Designing a nanobody against an ArnR1-like winged helix-turn-helix protein

The starting design is a 121-residue nanobody: QVQLVESGGGLVQAGGSLRLSCTASGYPFDFLALAWYRQAPGKERELVAAITTSGRTNYADSVKGRFTISRDNTKNTVSLQMDSLKPEDTAVYYCNALGVGLAGAKRLVFWGQGTQVTVSS

Its target is an ArnR1-like winged helix-turn-helix domain-containing protein from the TACK group: MTQKRSRLEIYLDVLRAIRKGVNKPTRIMYKTNLSWKPLQEILESMTSQEIIKKIEVNKRKKYVITEKGLNVLRYFEEMMELINIEH

Computed backbone of the complex, before any changes:
């Protein structure tokens, strides 16, 4: 449960979970404290942007992070920490 | 097209106050980190204050305790409250935004055209 997550922080929480190998939608829901519909919207957005890739293993869908997704995550994390606010 | 429009500059006597405002359009505002920079004649542009997407702030030492940066995500604005103004604060103030290009996975930087702040003694 988050106290006041921004929309970006929620987006990053989902992407971080997937990077760590939490790849099933129901487990992502639990790890990120999201309800089903908001999570589905985020996953569809990330998939359409090729930040994550949906794969099917044994008739179950799973998500994996792409190289683009790793770069996106790095840049957002830098912005969140103030360490890269530049001229 | 991302656009940043500053307002609120002007002439004020030393010790006075001004509030700068910057409205962003063309990019999801809650995905932007925002900052104010300033540039005095003959000097390099310098950071004044910054605010992250989560609301954490950073200030130049020369303005700490006098300036306050804030953001209003419902109005897509970032503001700089400037109190106890000094002649040394005279400069053109620029709104700055940092974003991430999702299609290209790259850092994006946007600048406003600037607003003049003049502090007379």
């Amino acid at each position: 449960m988050t106290q006041k997550r921004s929309r970006l922080e929620i987006y990053l929480d989902v992407l971080r979970a997937i990077r760590k190998g939490v790849n099933k939608p129901t487990r992502i829901m639990y790890k990120t404290n999201l309800s089903w519909k908001p999570l589905q919207e985020i996953l569809e957005s990330m998939t359409s942007q090729e930040i994550i890739k949906k794969i099917e293993v044994n008739k179950r869908k799973k998500y994996v992070i792409t190289e683009k997704g790793l770069n996106v995550l790095r840049y957002f994390e830098e912005m969140m920490e103030l360490i890269n606010i530049e001229h | 097209q991302v656009q940043l429009v500053e307002s609120g500059g002007g002439l004020v006597q030393a010790g006075g106050s001004l509030r700068l405002s910057c409205t962003a359009s063309g990019y999801p505002f809650d995905f932007l980190a925002l900052a104010w920079y300033r540039q005095a004649p003959g000097k390099e542009r310098e950071l004044v204050a910054a605010i992250t997407t989560s609301g954490r702030t950073n200030y130049a030492d020369s303005v700490k305790g006098r300036f306050t940066i804030s953001r209003d995500n419902t109005k897509n604005t970032v503001s700089l409250q400037m109190d106890s103004l000094k002649p040394e604060d005279t400069a053109v103030y620029y709104c700055n935004a940092l974003g991430v290009g999702l299609a290209g996975a790259k850092r994006l930087v946007f600048w406003g055209q600037g607003t003049q702040v003049t502090v007379s003694s």

All structures and binding outcomes here come from computation, not measurement. Numbering is sequential along each chain, not by an antibody scheme.

The binder's CDR1 lies against target R7, L8, Y11 and M79, while CDR2 reaches L8 and I85. CDR3 follows the target helix bearing K68, V72, Y75, F76 and E78. Each step mutates the binder and is compared with the incumbent, the best design so far.

Binder S54 grazes target E9, and A103 makes a backbone hydrogen bond to target K68. What does S54I/A103Y do to binding?

Prediction: Reduced binding. The variant cannot be placed reliably, and the effects of the two larger side chains cannot be separated.

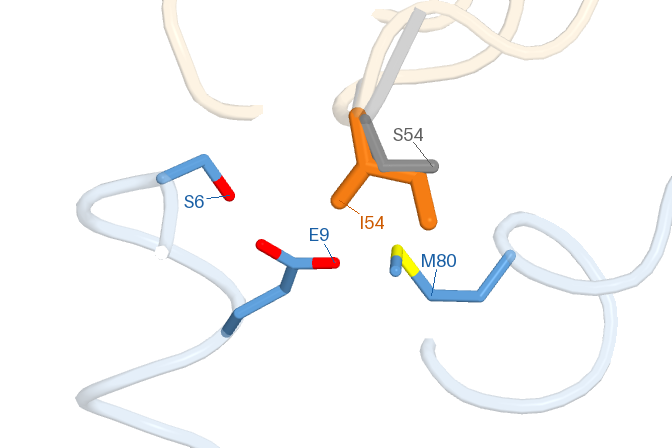
S54I overlaid on the earlier pose near target S6, E9 and M80, with the old side chain gray, the new one orange and target residues blue. In every panel, a dashed line is a polar contact in that particular model; the text counts only contacts that most of the models share.

Binder D30 forms a salt bridge with target R7. Which direction does binding move with D30T?

Prediction: Downward, with no dependable pose. Neutral threonine cannot pair charges with arginine, which probably costs the design an anchor.

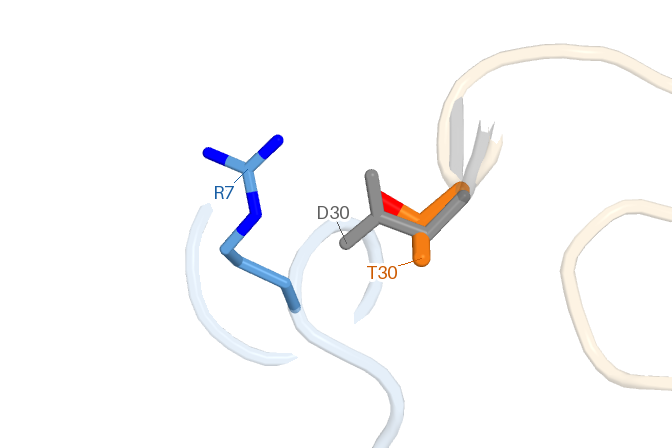
D30T overlaid on the earlier pose beside target R7.

Binder T57 has no lasting target contact, while R107 pairs with target E78. Is T57I/R107L a stronger binder?

Prediction: No, it is weaker, and its placement is uncertain. Losing the salt bridge is a plausible cause, though T57I may contribute.

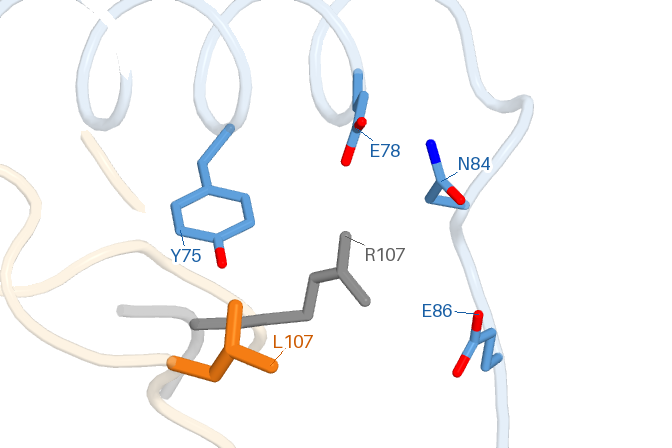
R107L overlaid on the earlier pose near target Y75 and E78.

Binder F31 rests against target R7, L8 and Y11, and A33 against M79. Is F31D/A33R a poorer binder than the incumbent?

Prediction: Yes, poorer, and no convincing pose emerges. Both mutations bring charge to largely nonpolar contacts, so either could be responsible.

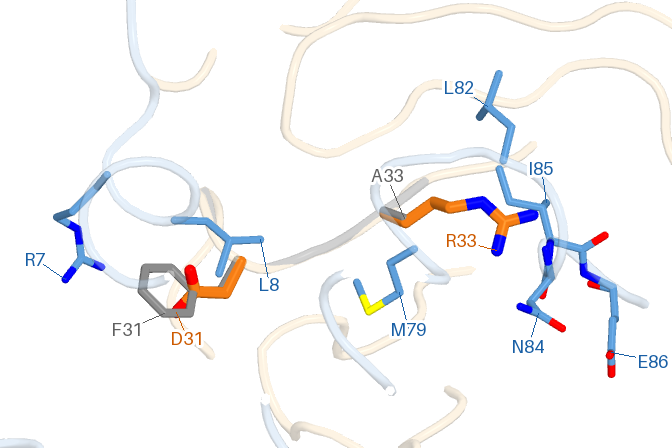
F31D/A33R overlaid on the earlier pose near target R7, L8 and M79.

Binder G99 only brushes target M79. How does G99S affect binding?

Prediction: Binding falls, and the pose is unresolved. The contacts do not explain this, although the loop may need glycine's flexibility.

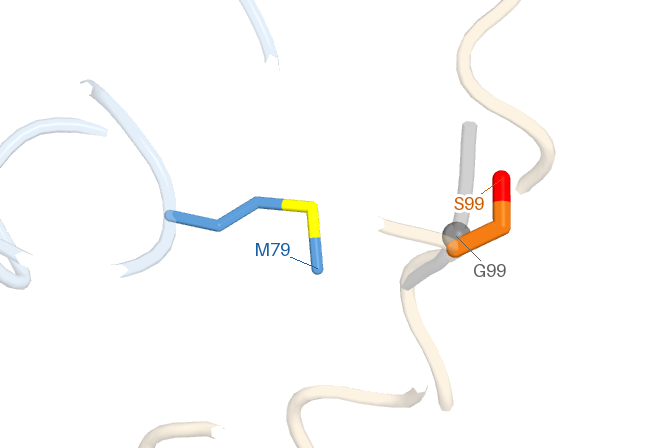
G99S overlaid on the earlier pose beside target M79.

Binder L102 leans on target V72. Which way does binding go with L102F?

Prediction: Upward, and this becomes the incumbent. F102 keeps V72 and adds L8 and Y11, suggesting that the ring fills a hydrophobic patch more fully. Binder L47, R56 and N58 gain contacts along target I83 to I85, while A103 loses its hydrogen bond.

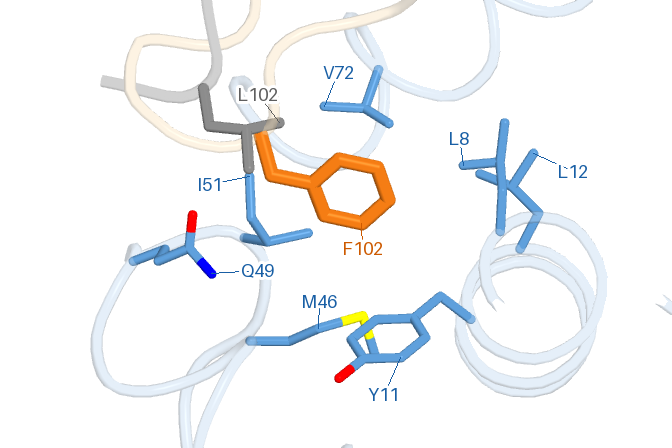
L102F near target L8, Y11 and V72.

In the incumbent, binder T53 and S54 hydrogen-bond to target S6 and E9, respectively. Does T53P/S54V bind more strongly?

Prediction: Yes, far more strongly, and both mutations are kept. The pose shifts, with P53 against L8, M79 and M80, and V54 against E9 and M80. Binder F31 also gains target F76. Covering this greasy surface seems worth more than the hydrogen bonds, though the credit belongs to the pair.

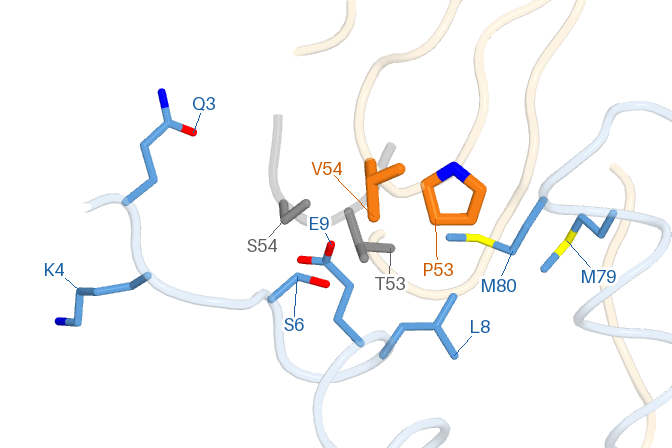
T53P/S54V among target S6, L8, E9, M79 and M80.

Binder A50 skims target L82 and I85, and T52 contacts M80 and L82. Binder R107 lies on Y75 and pairs with E78, close to the like-charged R74. Is A50L/T52V/R107L a poorer binder?

Prediction: Yes, far poorer, with no trustworthy pose. Leucine again removes the salt bridge, but crowding at 50 or a lost hydroxyl at 52 could also matter.

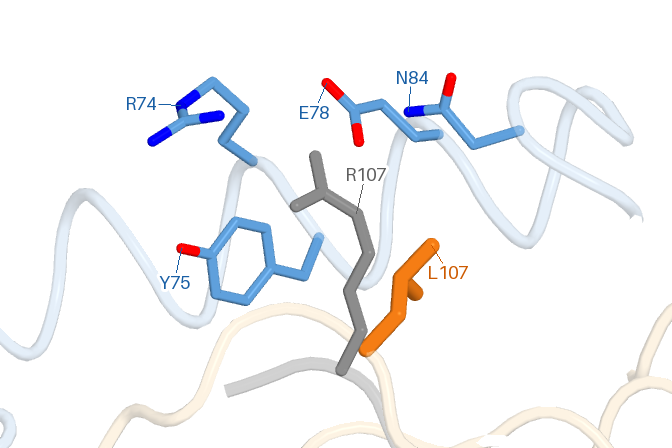
R107L overlaid on the earlier pose near target R74, Y75 and E78.

Binder P28, G104 and K106 make only glancing contact with target R7, K68 and Y75, respectively. What is the consequence of P28L/G104W/K106R?

Prediction: Greatly reduced binding. The new residues remain just as peripheral, so the contacts leave the drop unexplained.

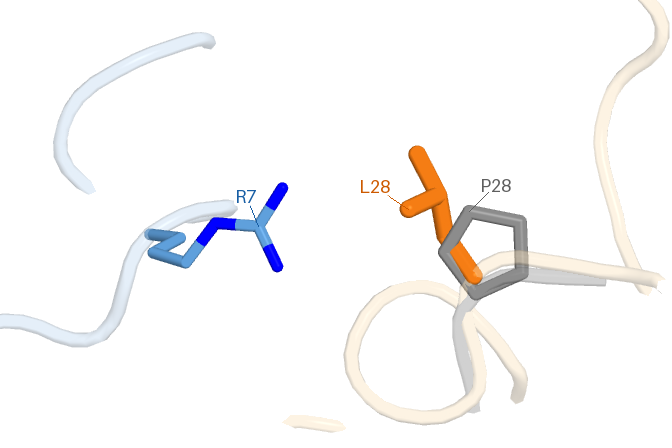
P28L beside target R7.

Binder D30 still pairs with target R7. Where does D30E take binding?

Prediction: Downward. E30 keeps the salt bridge and also lies against R7, so charge alone is apparently insufficient. The shorter aspartate may hold the pair in better geometry.

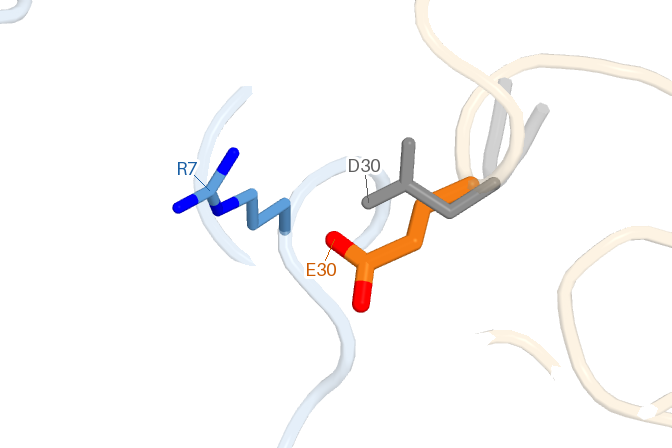
D30E beside target R7.

Binder T52 contacts target M80 and L82, while N58 grazes L82 and G104 grazes K68. Is T52N/N58K/G104L a stronger binder?

Prediction: Yes, stronger, and all three mutations carry forward. N52 and K58 both touch L82 and hydrogen-bond to the backbone of M80 and L82, respectively, while L104 stays marginal. The new bonds plausibly secure the target's helix end and following loop, but no mutation is tested alone.

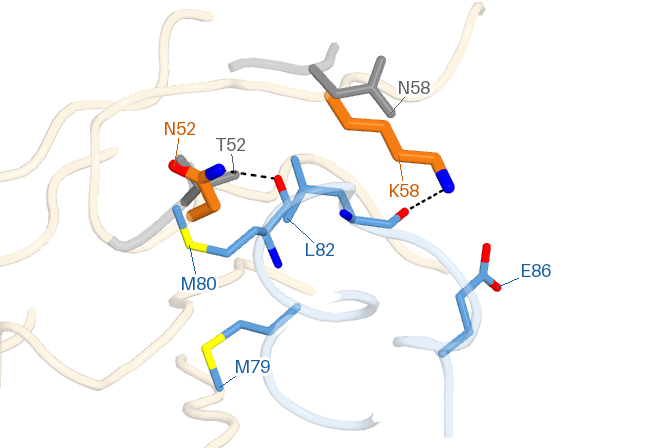
T52N/N58K near target M80 and L82.

Binder F31 contacts target R7, L8, Y11 and F76, N52 bonds to the M80 backbone, and R107 engages Y75 and E78. Does F31L/N52G/R107K bind worse than the incumbent?

Prediction: Yes, much worse, and it finds no reliable placement. An aromatic ring, an amide and a guanidinium group disappear together, so the blame cannot be assigned.

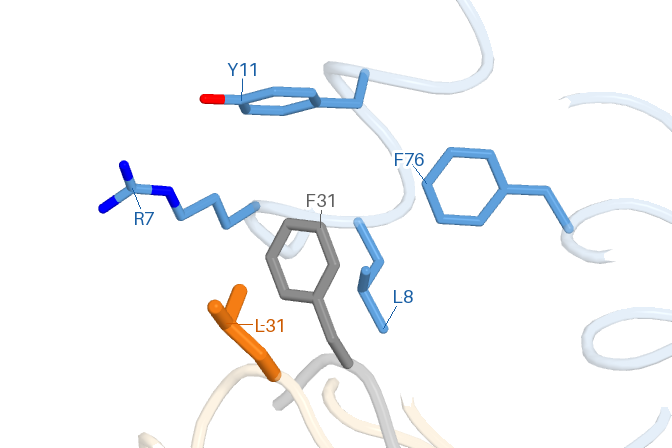
F31L near target R7, L8, Y11 and F76.

Binder V54 sits against target E9 and M80. What does V54I do to binding?

Prediction: Essentially unaltered binding, so the incumbent stays. Isoleucine touches the same residues, and its extra carbon appears to be tolerated without benefit.

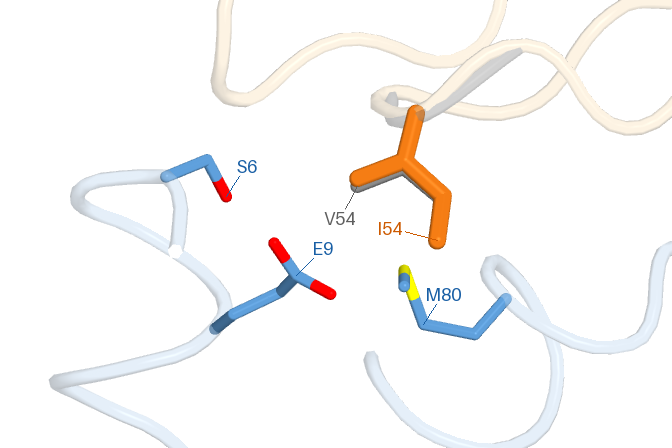
V54I near target S6, E9 and M80.

Binder D30 pairs with target R7, L32 brushes M79, and V54 meets E9 and M80. Which direction does binding move with D30Y/L32T/V54R?

Prediction: Sharply downward. Y30 forfeits the salt bridge and merely skims E9, while T32 stays peripheral. R54 touches M80 without pairing with E9. The lost bridge probably contributes, but is not isolated here.

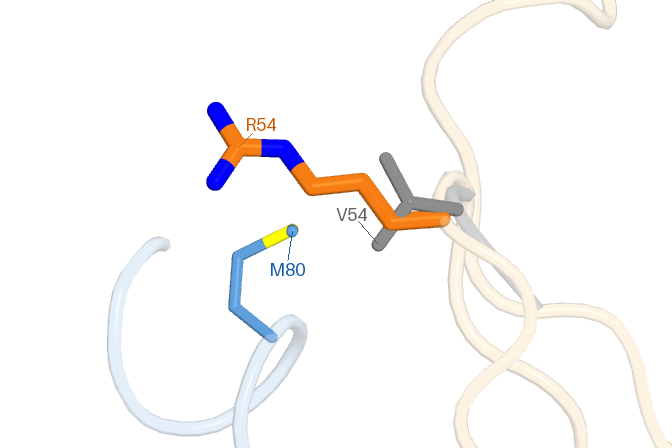
V54R beside target M80, with the earlier binder overlaid on the new pose.

Binder V100 nestles against target V72, Y75 and F76. Is V100R a stronger binder?

Prediction: No, it is far weaker, with no settled pose. A long, charged side chain probably fits badly in this hydrophobic site.

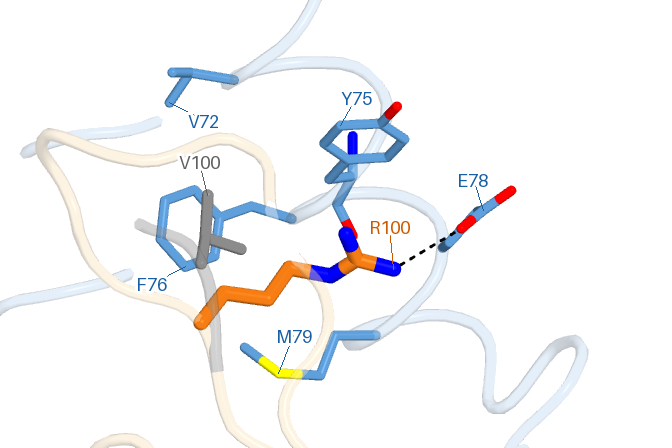
V100R near target V72, Y75 and F76.

Binder R56 forms a salt bridge with target E81, and V100 holds the same site. Is R56F/V100L a poorer binder?

Prediction: Yes, far poorer. F56 trades the bridge for contact with L82, and L100 keeps Y75 and F76 but exchanges V72 for M79. The binder's D30 also loses its bridge to R7. Lost charge pairing, extra bulk at 100, or both may be responsible.

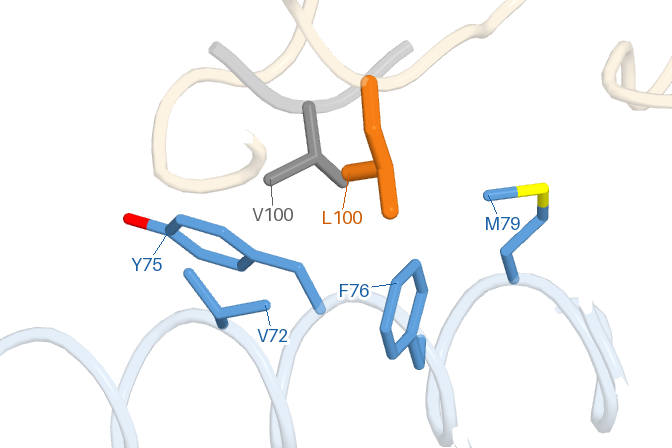
V100L among target V72, Y75, F76 and M79.

Binder F31 lies against target R7, L8, Y11 and F76, and N52 bonds to the M80 backbone. How does F31E/N52I affect binding?

Prediction: Greatly reduced binding. The pose shifts, and E31 pairs with R7 in place of D30, abandoning the ring's contacts. I52 still touches M80 and L82 but lacks the hydrogen bond. The new charge pair seems poor compensation for these losses.

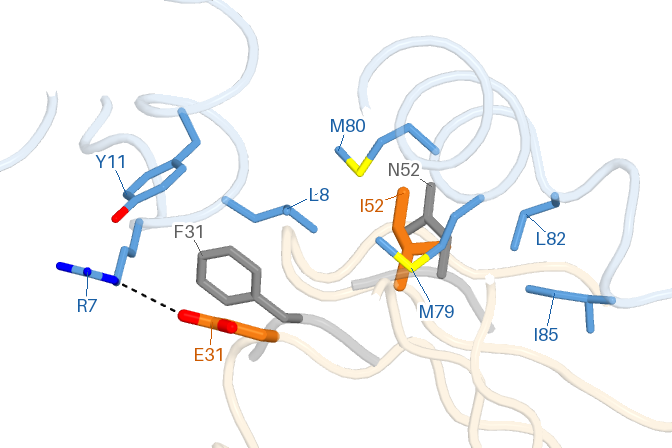
F31E/N52I near target R7, L8, Y11, M80 and L82.

Binder N52 touches target M80 and L82 as well as making its hydrogen bond. Which way does binding go with N52M alone?

Prediction: Steeply downward. M52 contacts M80 and I83 without that bond, and binder R56 loses its bridge to E81. Despite the greasy neighbors, this position seems to suit a small polar side chain.

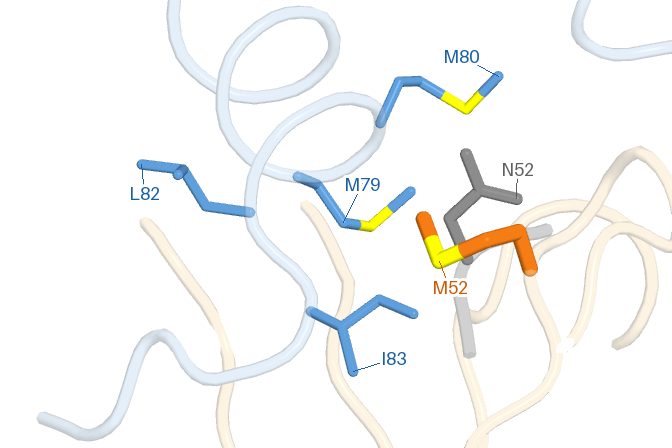
N52M near target M80, L82 and I83.

Binder K106 only grazes target Y75. Does K106H bind more strongly?

Prediction: No, it binds about as well, and the incumbent stays. H106 is equally peripheral, which probably explains the indifference.

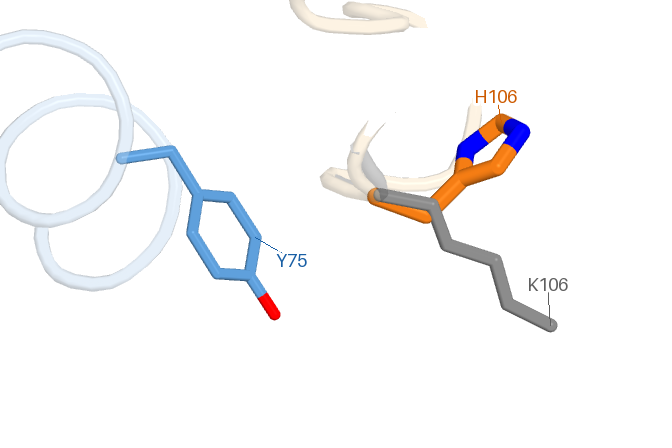
K106H beside target Y75.

The best design overall carries T52N/T53P/S54V/N58K/L102F/G104L. It has a confidently modelled interface and is predicted to bind far better than the start: QVQLVESGGGLVQAGGSLRLSCTASGYPFDFLALAWYRQAPGKERELVAAINPVGRTKYADSVKGRFTISRDNTKNTVSLQMDSLKPEDTAVYYCNALGVGFALAKRLVFWGQGTQVTVSS

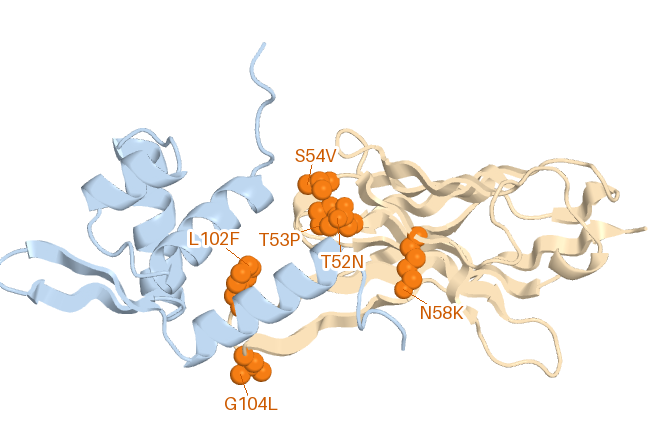
The final complex, with the target pale blue, the binder pale orange and side chains that differ from the start as orange spheres.

What does this target want from a binder? The predictions favor well-fitted hydrophobic side chains at the center. In the final model, binder F102 contacts target Y11, Q49, I51, V72 and F76, while F31 covers R7, L8, Y11 and F76. Compact V100 fits against V72, Y75 and F76. P53 with valine or isoleucine at 54 covers the surface around M80.

Around that core, the predictions favor asparagine at 52 and lysine at 58 for hydrogen bonds to the target backbone. They also favor salt bridges from binder D30 to R7, R56 to E81 and R107 to E78, although only D30 among these is tested alone.

The predictions argue against charge at 100, serine at 99, large nonpolar residues at 52, and replacing D30, even with glutamate. Giving up the ring at 31 also looks risky, though that evidence comes only from combined mutations.